The target was the UPF0098 protein PYRAB11530 from Pyrococcus abyssi.

Target sequence: EEMVKVSSVFGNDEFIPAKYTCEGIDVNPPLRIEGISENAKSLVIIVDDPDAPLGTFTHWIAWNIPPVEEIPEGIPKQGEVEKPIHMIQGRNDFGRIGYNGPCPPRGHGVHHYHFKVYVLDTTLNLRPGATREELEKAMEGHIIQFGELVGLYERK

Starting minibinder: GRTARDLELDAKFLLAALAMAIENFDPGDKVVQEIGRQLDGLQALYDEALKEGDDDEKKRQLSAIVAALQRLLAAYAAEQNR

Modelled complex:
Amino acid sequence: EEMVKVSSVFGNDEFIPAKYTCEGIDVNPPLRIEGISENAKSLVIIVDDPDAPLGTFTHWIAWNIPPVEEIPEGIPKQGEVEKPIHMIQGRNDFGRIGYNGPCPPRGHGVHHYHFKVYVLDTTLNLRPGATREELEKAMEGHIIQFGELVGLYERK
Amino acid sequence: GRTARDLELDAKFLLAALAMAIENFDPGDKVVQEIGRQLDGLQALYDEALKEGDDDEKKRQLSAIVAALQRLLAAYAAEQNR
């Protein structure tokens, strides 16, 4: 499996600016993806927090993104997105469509938020609002590259 | 001190985390079923607390809700370990 490099306005293992969290305007940060294969057909984004108190908590799932090097911040929170870039979004663990940012309870310490990008050799036939489980099943056998950026957040 | 907004955000996350956890647990478990019923009640109280216009009263309501959610989190964790 080949790797891509994922970057944003914060560095790996650095704190996520409050803008992109529940303490700010709660929009996704911009993502830059380097090293995407010429064989890429689509991208998948999964953002999750394995440090959540009752198990891994999913903050964002999106698929059928064209293999572009830049994902702008502030993707509309809807199932089918045409602008600024095409994507299909699913249901996060808040029960909502699209991205919701870090919101760790006060006093729980620093949580690690994984912004995962998968490069696929196909597009997926999943309805808007699909679950993470459905997405992961559809991805099986199609992943050709992977990369991630880890951001930190804490509410004291 | 803690603001009504801080308490609101804690409650929002804890409600979501418990709902996620219960959905993935054995639906026949009577203890988890009871935790789910209490969670539904706390969600309703949370929705009502968001409508409260008096900041001190809102903080009191949300503080009670957060405390109750923390107890449910502990109860769920205890049942998970059985």

All structures and binding outcomes here were predicted by computation, not measured.

The first mutant combined Asp6Glu and Phe13Val in the binder's first helix. Asp6 had formed salt bridges with target Arg106 and Arg155, while Phe13 lay among target Pro53, Phe57, Phe94, Cys103 and Pro105. The pair yielded a binder predicted to grip far less firmly than the start, which remained the baseline. No reliable pose emerged. Valine was probably too small to replace the ring, though either mutation could have been responsible.

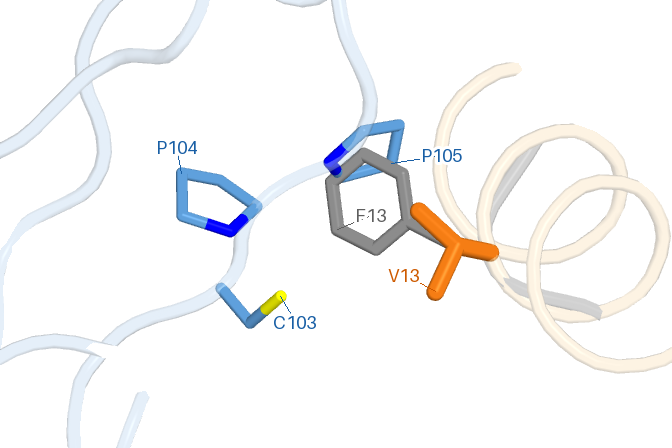
Phe13Val with target Cys103, Pro104 and Pro105, the old binder overlaid on the new pose (old side chain gray, new orange, target blue). Here and below, any dashes link polar atoms that lie close in one sampled model; the text counts only contacts that most of the models share.

Asp10His and Leu73Trp came next. Asp10 had paired with target Arg155 and hydrogen-bonded to the Arg106 backbone; Leu73, in the third helix, touched target Pro53 and Leu54. Predicted binding went down sharply, and the binder could not be placed with confidence. Lost charge or added bulk may have been the cause.

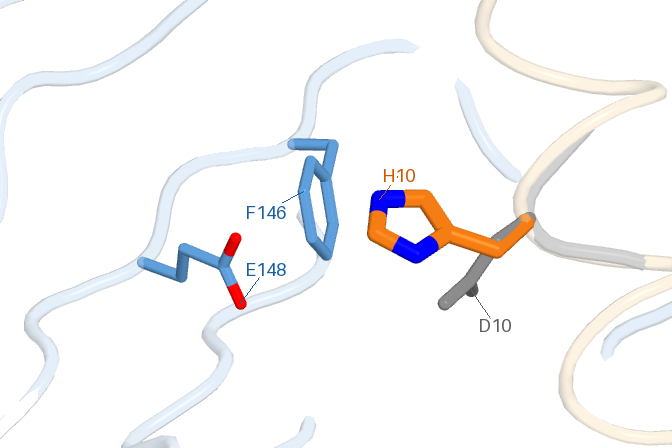
Asp10His with target Phe146 and Glu148, the old binder overlaid on the new pose.

Phe13Tyr added a hydroxyl to the ring, and Ala17Val enlarged a residue resting on target Phe57. Here the mutations kept modelled binding about steady and were not retained. Tyrosine preserved the ring's contacts and added target Pro104, while valine reached Pro53 and Leu54, suggesting some spare room.

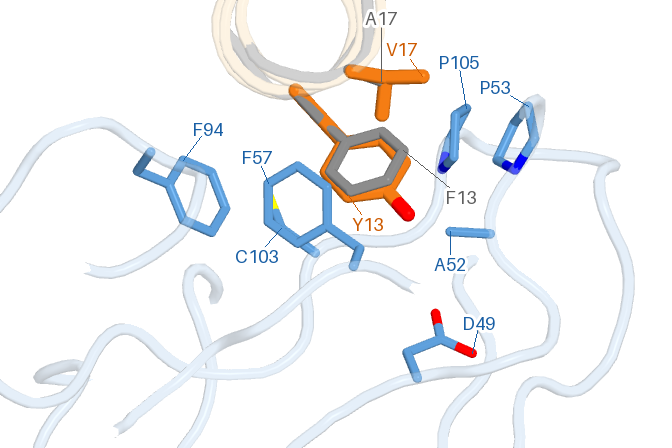
Phe13Tyr and Ala17Val with target Pro53, Phe57, Phe94 and Pro105.

Gln70Glu charged a third-helix residue with no lasting target contact, and Leu73Val shortened the side chain against target Pro53 and Leu54. For this binder, the pair helped predicted binding slightly and entered the baseline. Glu70 grazed target His108, and Val73 kept only Leu54. These contacts did not clearly explain the gain.

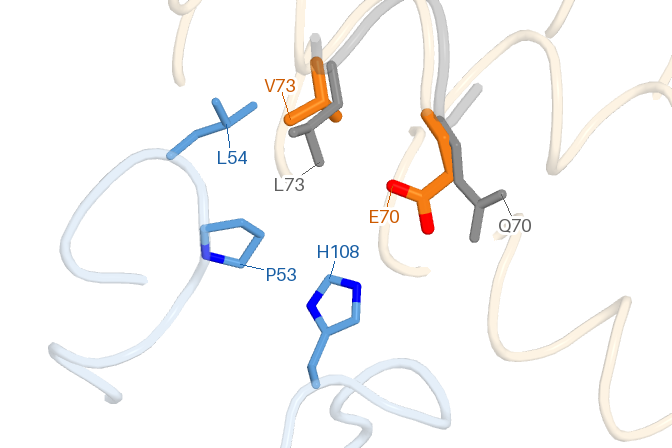
Leu73Val and Gln70Glu with target Pro53, Leu54 and His108.

Leu9Ala trimmed a side chain lying against target Cys22, Cys103 and Arg155, while Ala21Gly removed a methyl group touching target Leu54. With both in place, computed affinity fell. Each position now only brushed its partners, so lost packing was a likely cause; glycine may also have loosened the helix.

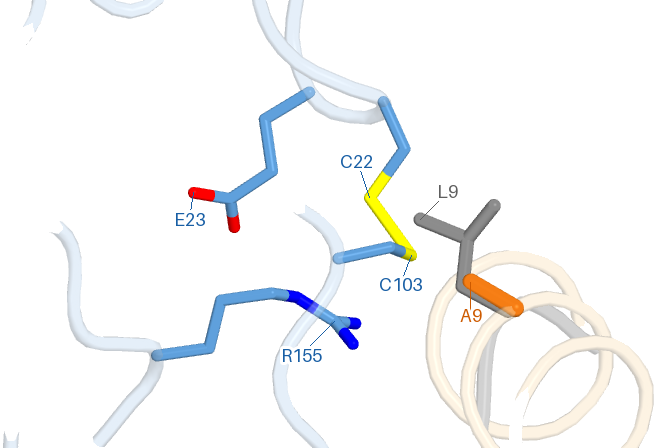
Leu9Ala with target Cys22, Glu23, Cys103 and Arg155.

Asp6Gly removed the acid between target Arg106 and Arg155, and Met20Val shortened a residue touching target Phe57 and Asp93. The predicted affinity roughly equalled that of the baseline, which stood. Gly6 kept the backbone hydrogen bond to Arg155, and Val20 still met Asp93. Binder Asp10 gained a salt bridge to Arg106, perhaps compensating for the missing acid.

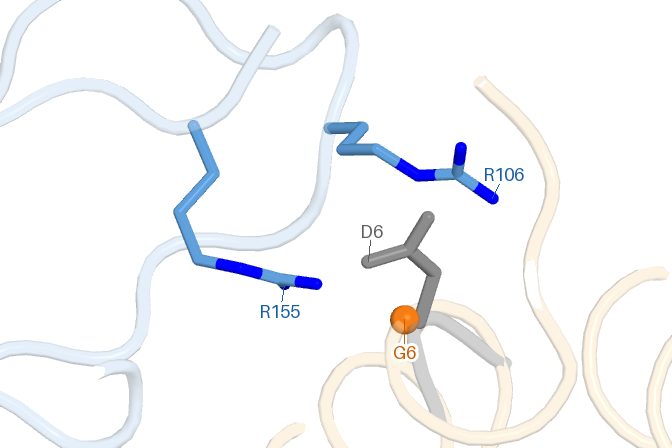
Asp6Gly with target Arg106 and Arg155.

Phe13Tyr, in the hydrophobic patch around target Phe57 and Phe94, was then paired with Glu23Arg, at a binder position without a steady partner. This yielded a binder expected to grip less firmly than the baseline. Tyr13 kept the ring's contacts and Arg23 formed a salt bridge with target Asp93, although binder Arg2 no longer rested on target Arg106. The contacts gave no clear reason for the decline.

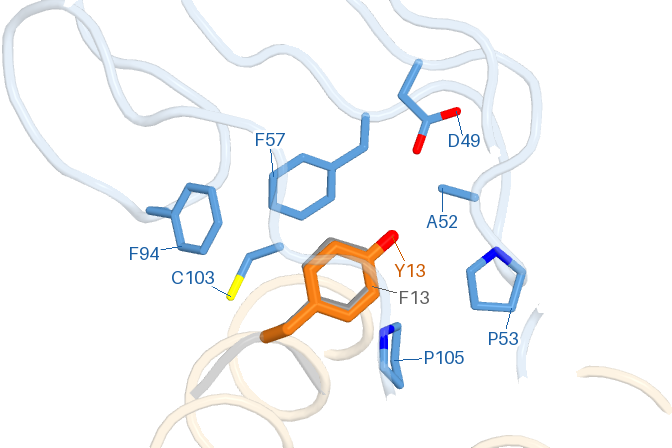
Phe13Tyr with target Pro53, Phe57, Phe94 and Cys103.

Asp6Glu lengthened the acid bridging target Arg106 and Arg155, and Met20Tyr replaced the methionine on target Phe57 and Asp93. Modelled binding went down steeply. Glu6 lost the Arg155 salt bridge, Tyr20 lost Phe57, and binder Val73 left target Leu54. Glycine and valine had shed the first two contacts harmlessly, so the larger side chains probably fitted poorly.

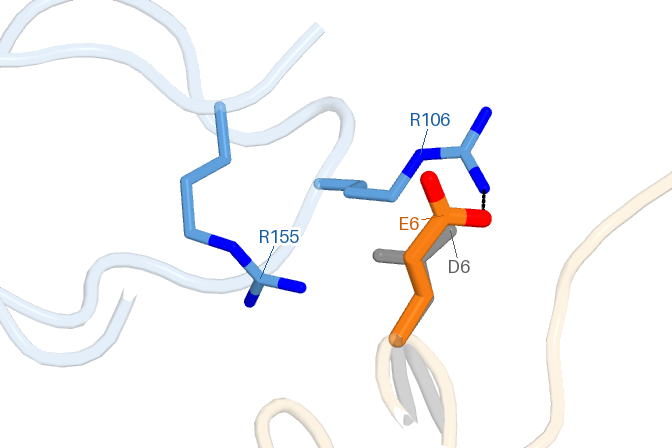
Asp6Glu with target Arg106 and Arg155.

Arg2Gln neutralized a loop residue lying against the like-charged target Arg106, while Ala16Leu enlarged one facing target Phe57 and Phe94. Here the mutations lowered predicted binding slightly. Gln2 hardly reached Arg106. Leu16 kept both aromatic partners, but binder Ala17 lost Phe57, which suggested mild crowding.

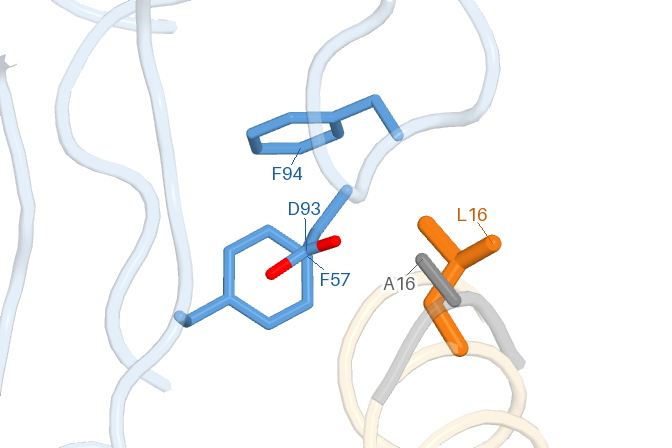
Ala16Leu with target Phe57, Asp93 and Phe94.

Arg2Pro changed the same neighbor of target Arg106, and Phe13Trp widened the ring in the hydrophobic patch. The pair was about neutral for computed binding and was not carried forward. Pro2 rested on Arg106, and Trp13 added target Ala52 to the ring's partners. The patch apparently accepted a larger aromatic group.

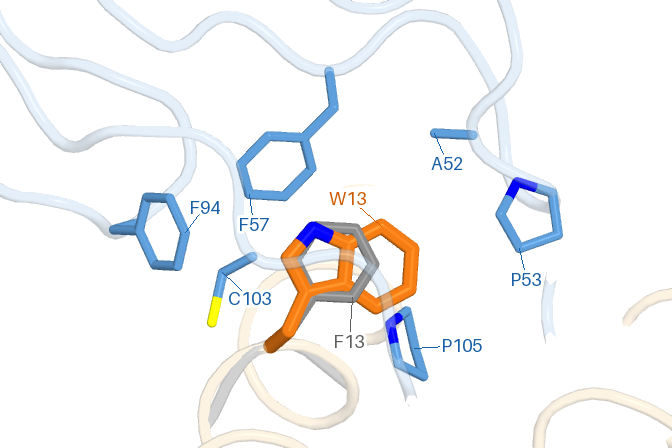
Phe13Trp with target Ala52, Pro53, Phe57 and Phe94.

Phe13Ile put a branched aliphatic residue into that patch, alongside Ala17Val next to target Phe57. With these mutations, predicted affinity fell a long way, and no dependable pose was found. Since Val17 had been tolerated beside tyrosine, loss of the aromatic ring was the likelier cause.

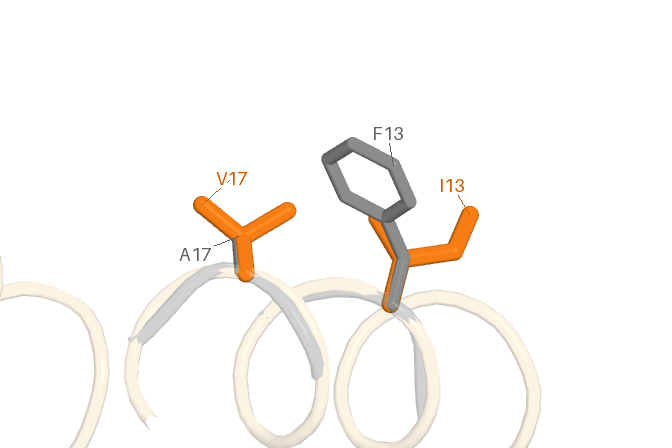
Phe13Ile and Ala17Val, the old binder overlaid on the new pose, with no target residue near enough to draw.

Lys12Met removed a positive charge near target Arg96, and Ala17Phe put a ring where alanine had touched target Phe57. The modelled affinity trailed the baseline's by a wide margin. Met12 met target Phe94, and Phe17 spread over Ala52, Pro53, Leu54 and Phe57, while binder Phe13 lost Pro53. The new ring may have been too bulky, but its effect was not separated from methionine's.

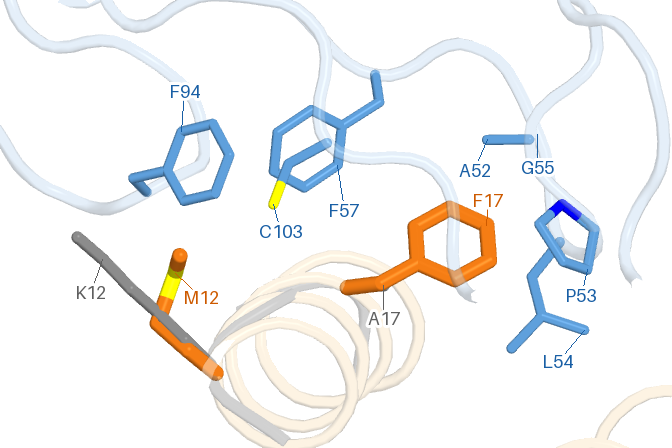
Ala17Phe and Lys12Met with target Ala52, Pro53, Leu54, Phe57 and Phe94.

Phe13Trp and Ala17Asp altered two residues that shared target Phe57. They yielded a binder predicted to hold far less firmly. Trp13 made the same contacts as when it had been tolerated, while Asp17 lay against target Leu54 and Phe57. The likely cost was stripping water from a charge on a nonpolar surface.

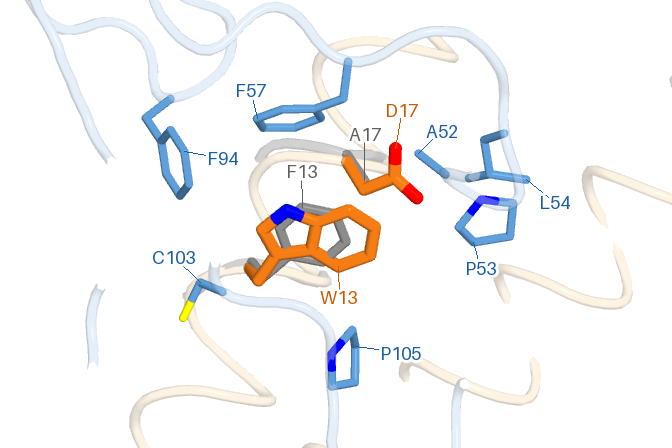
Phe13Trp and Ala17Asp with target Pro53, Leu54, Phe57 and Phe94.

Leu9Trp enlarged the residue on target Cys22, Cys103 and Arg155, and Ala21Tyr the one on target Leu54. Computed binding went down. Both kept their partners and Trp9 added target Glu23, but binder Tyr76 lost Leu54. The extra bulk may have disturbed existing packing.

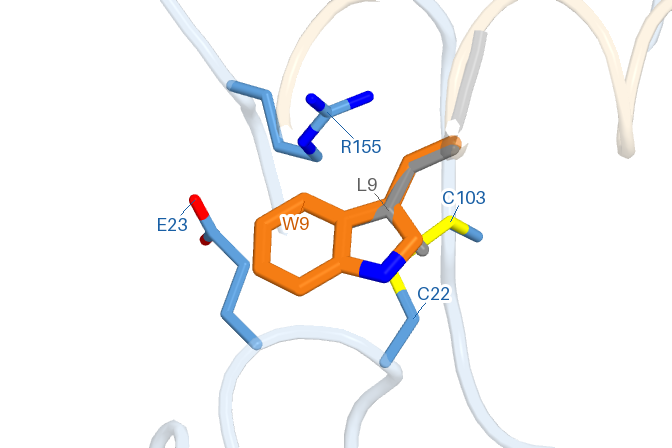
Leu9Trp with target Cys22, Glu23, Cys103 and Arg155.

Lys12Arg kept the positive charge near target Arg96, and Ala17Leu extended the side chain on target Phe57. Here the mutations raised predicted binding, and the mutant became the baseline. Leu17 covered target Pro53, Leu54 and Phe57, binder Phe13 gave up Pro53, and Arg12 found no new partner. Leucine plausibly filled the space without a ring's bulk, though neither mutation was tested alone.

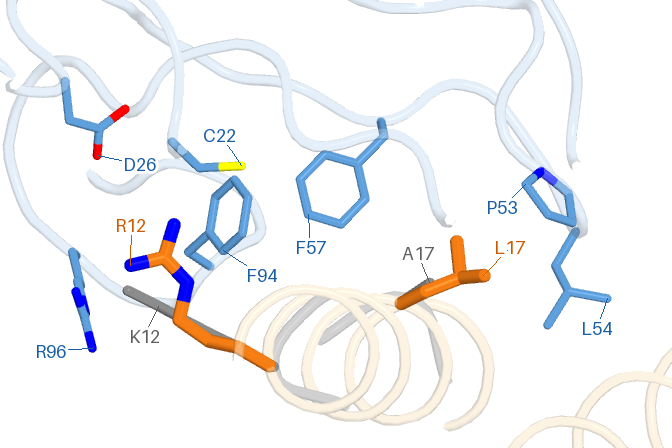
Ala17Leu and Lys12Arg with target Pro53, Leu54, Phe57 and Arg96.

Arg2Pro, beside target Arg106, returned with Leu39Val, at a second-helix position lacking stable target contact. For this binder, the pair helped modelled binding and joined the baseline. Pro2 lay against Arg106, Val39 stayed off the interface, and binder Phe13 picked up target Cys103. Relief of charge repulsion may have contributed, but earlier mutants lacking Arg2 had shown no gain, leaving the cause uncertain.

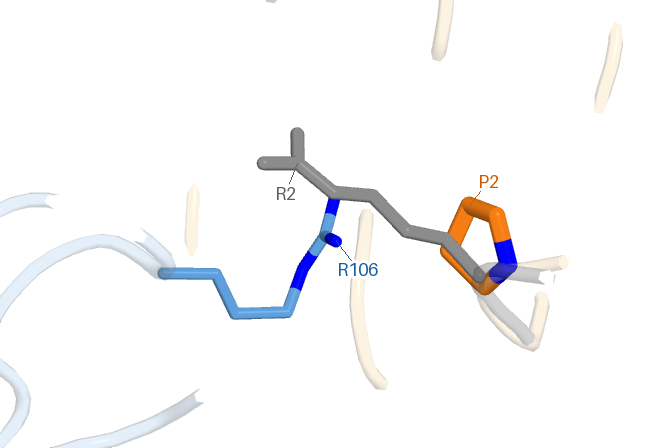
Arg2Pro with target Arg106.

Phe13Tyr, against target Phe57, Phe94, Cys103 and Pro105, was combined with Glu70Tyr, which replaced an acid by then hydrogen-bonded to target His108. With both introduced, predicted affinity fell. Tyr13 kept its partners, but Tyr70 lost the hydrogen bond and only skimmed target Pro105 and Arg106. Binder Leu9 also slipped off Cys103 and Arg155. The lost bond may have mattered, though Tyr13 could have shared the blame.

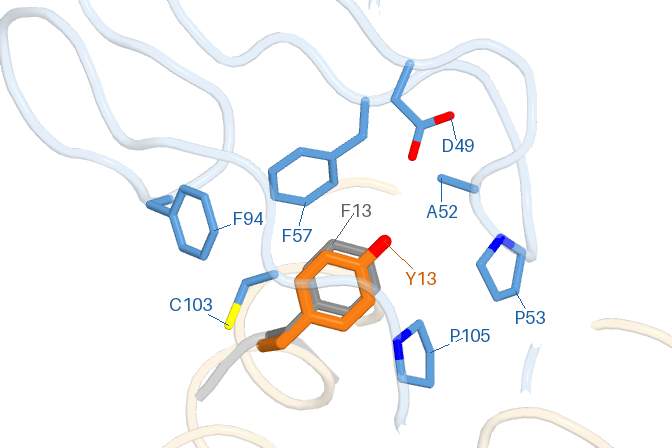
Phe13Tyr with target Phe57, Phe94, Cys103 and Pro105.

Leu17Val shortened the residue on target Pro53, Leu54 and Phe57, and Asp29Ser changed a binder loop position with no regular partner. The computed affinity about equalled the baseline's, and neither mutation was kept. Ser29 stayed clear of the target and Val17 held the same partners, suggesting that either mid-sized aliphatic residue could serve.

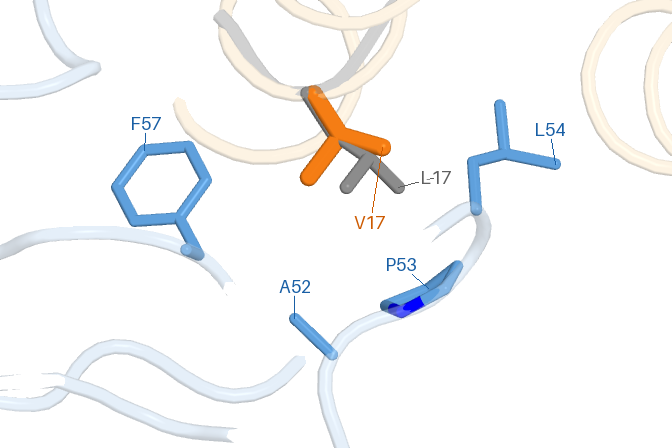
Leu17Val with target Ala52, Pro53, Leu54 and Phe57.

The best design carried Arg2Pro, Lys12Arg, Ala17Leu, Leu39Val, Gln70Glu and Leu73Val. It was predicted to bind far better than the start, through a confidently modelled interface.

Final sequence: GPTARDLELDARFLLALLAMAIENFDPGDKVVQEIGRQVDGLQALYDEALKEGDDDEKKRQLSAIVAALERLVAAYAAEQNR

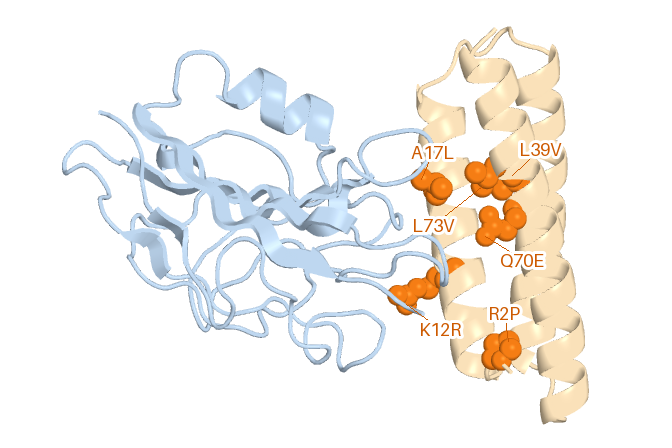
The final complex, with the target pale blue, the binder pale orange and side chains that differ from the start as orange spheres.

The predictions favored a first helix that laid nonpolar side chains across target Phe57 and the surrounding loops. Binder position 13 called for an aromatic ring: phenylalanine sufficed, tyrosine and tryptophan were tolerated in some pairings, and mutants with valine or isoleucine lost a reliable pose. Position 17 suited leucine or valine, whereas mutants with phenylalanine or aspartate there fared far worse. Leu9, Ala16 and Ala21 were best left alone, although all the evidence came from paired mutations.

At the polar edge, the favored design set Asp10 against target Arg106 and Arg155, an uncharged Pro2 beside Arg106, and Glu70 at target His108. It kept a positive residue at binder position 12, with Val73 and Tyr76 resting on target Leu54. Binder positions 6 and 20 could shrink together, but swapping in glutamate and tyrosine was costly. Overall, the predictions favored closely fitting side chains, and argued against losing the ring at 13, placing charge at 17, or adding bulk merely to touch more of the target.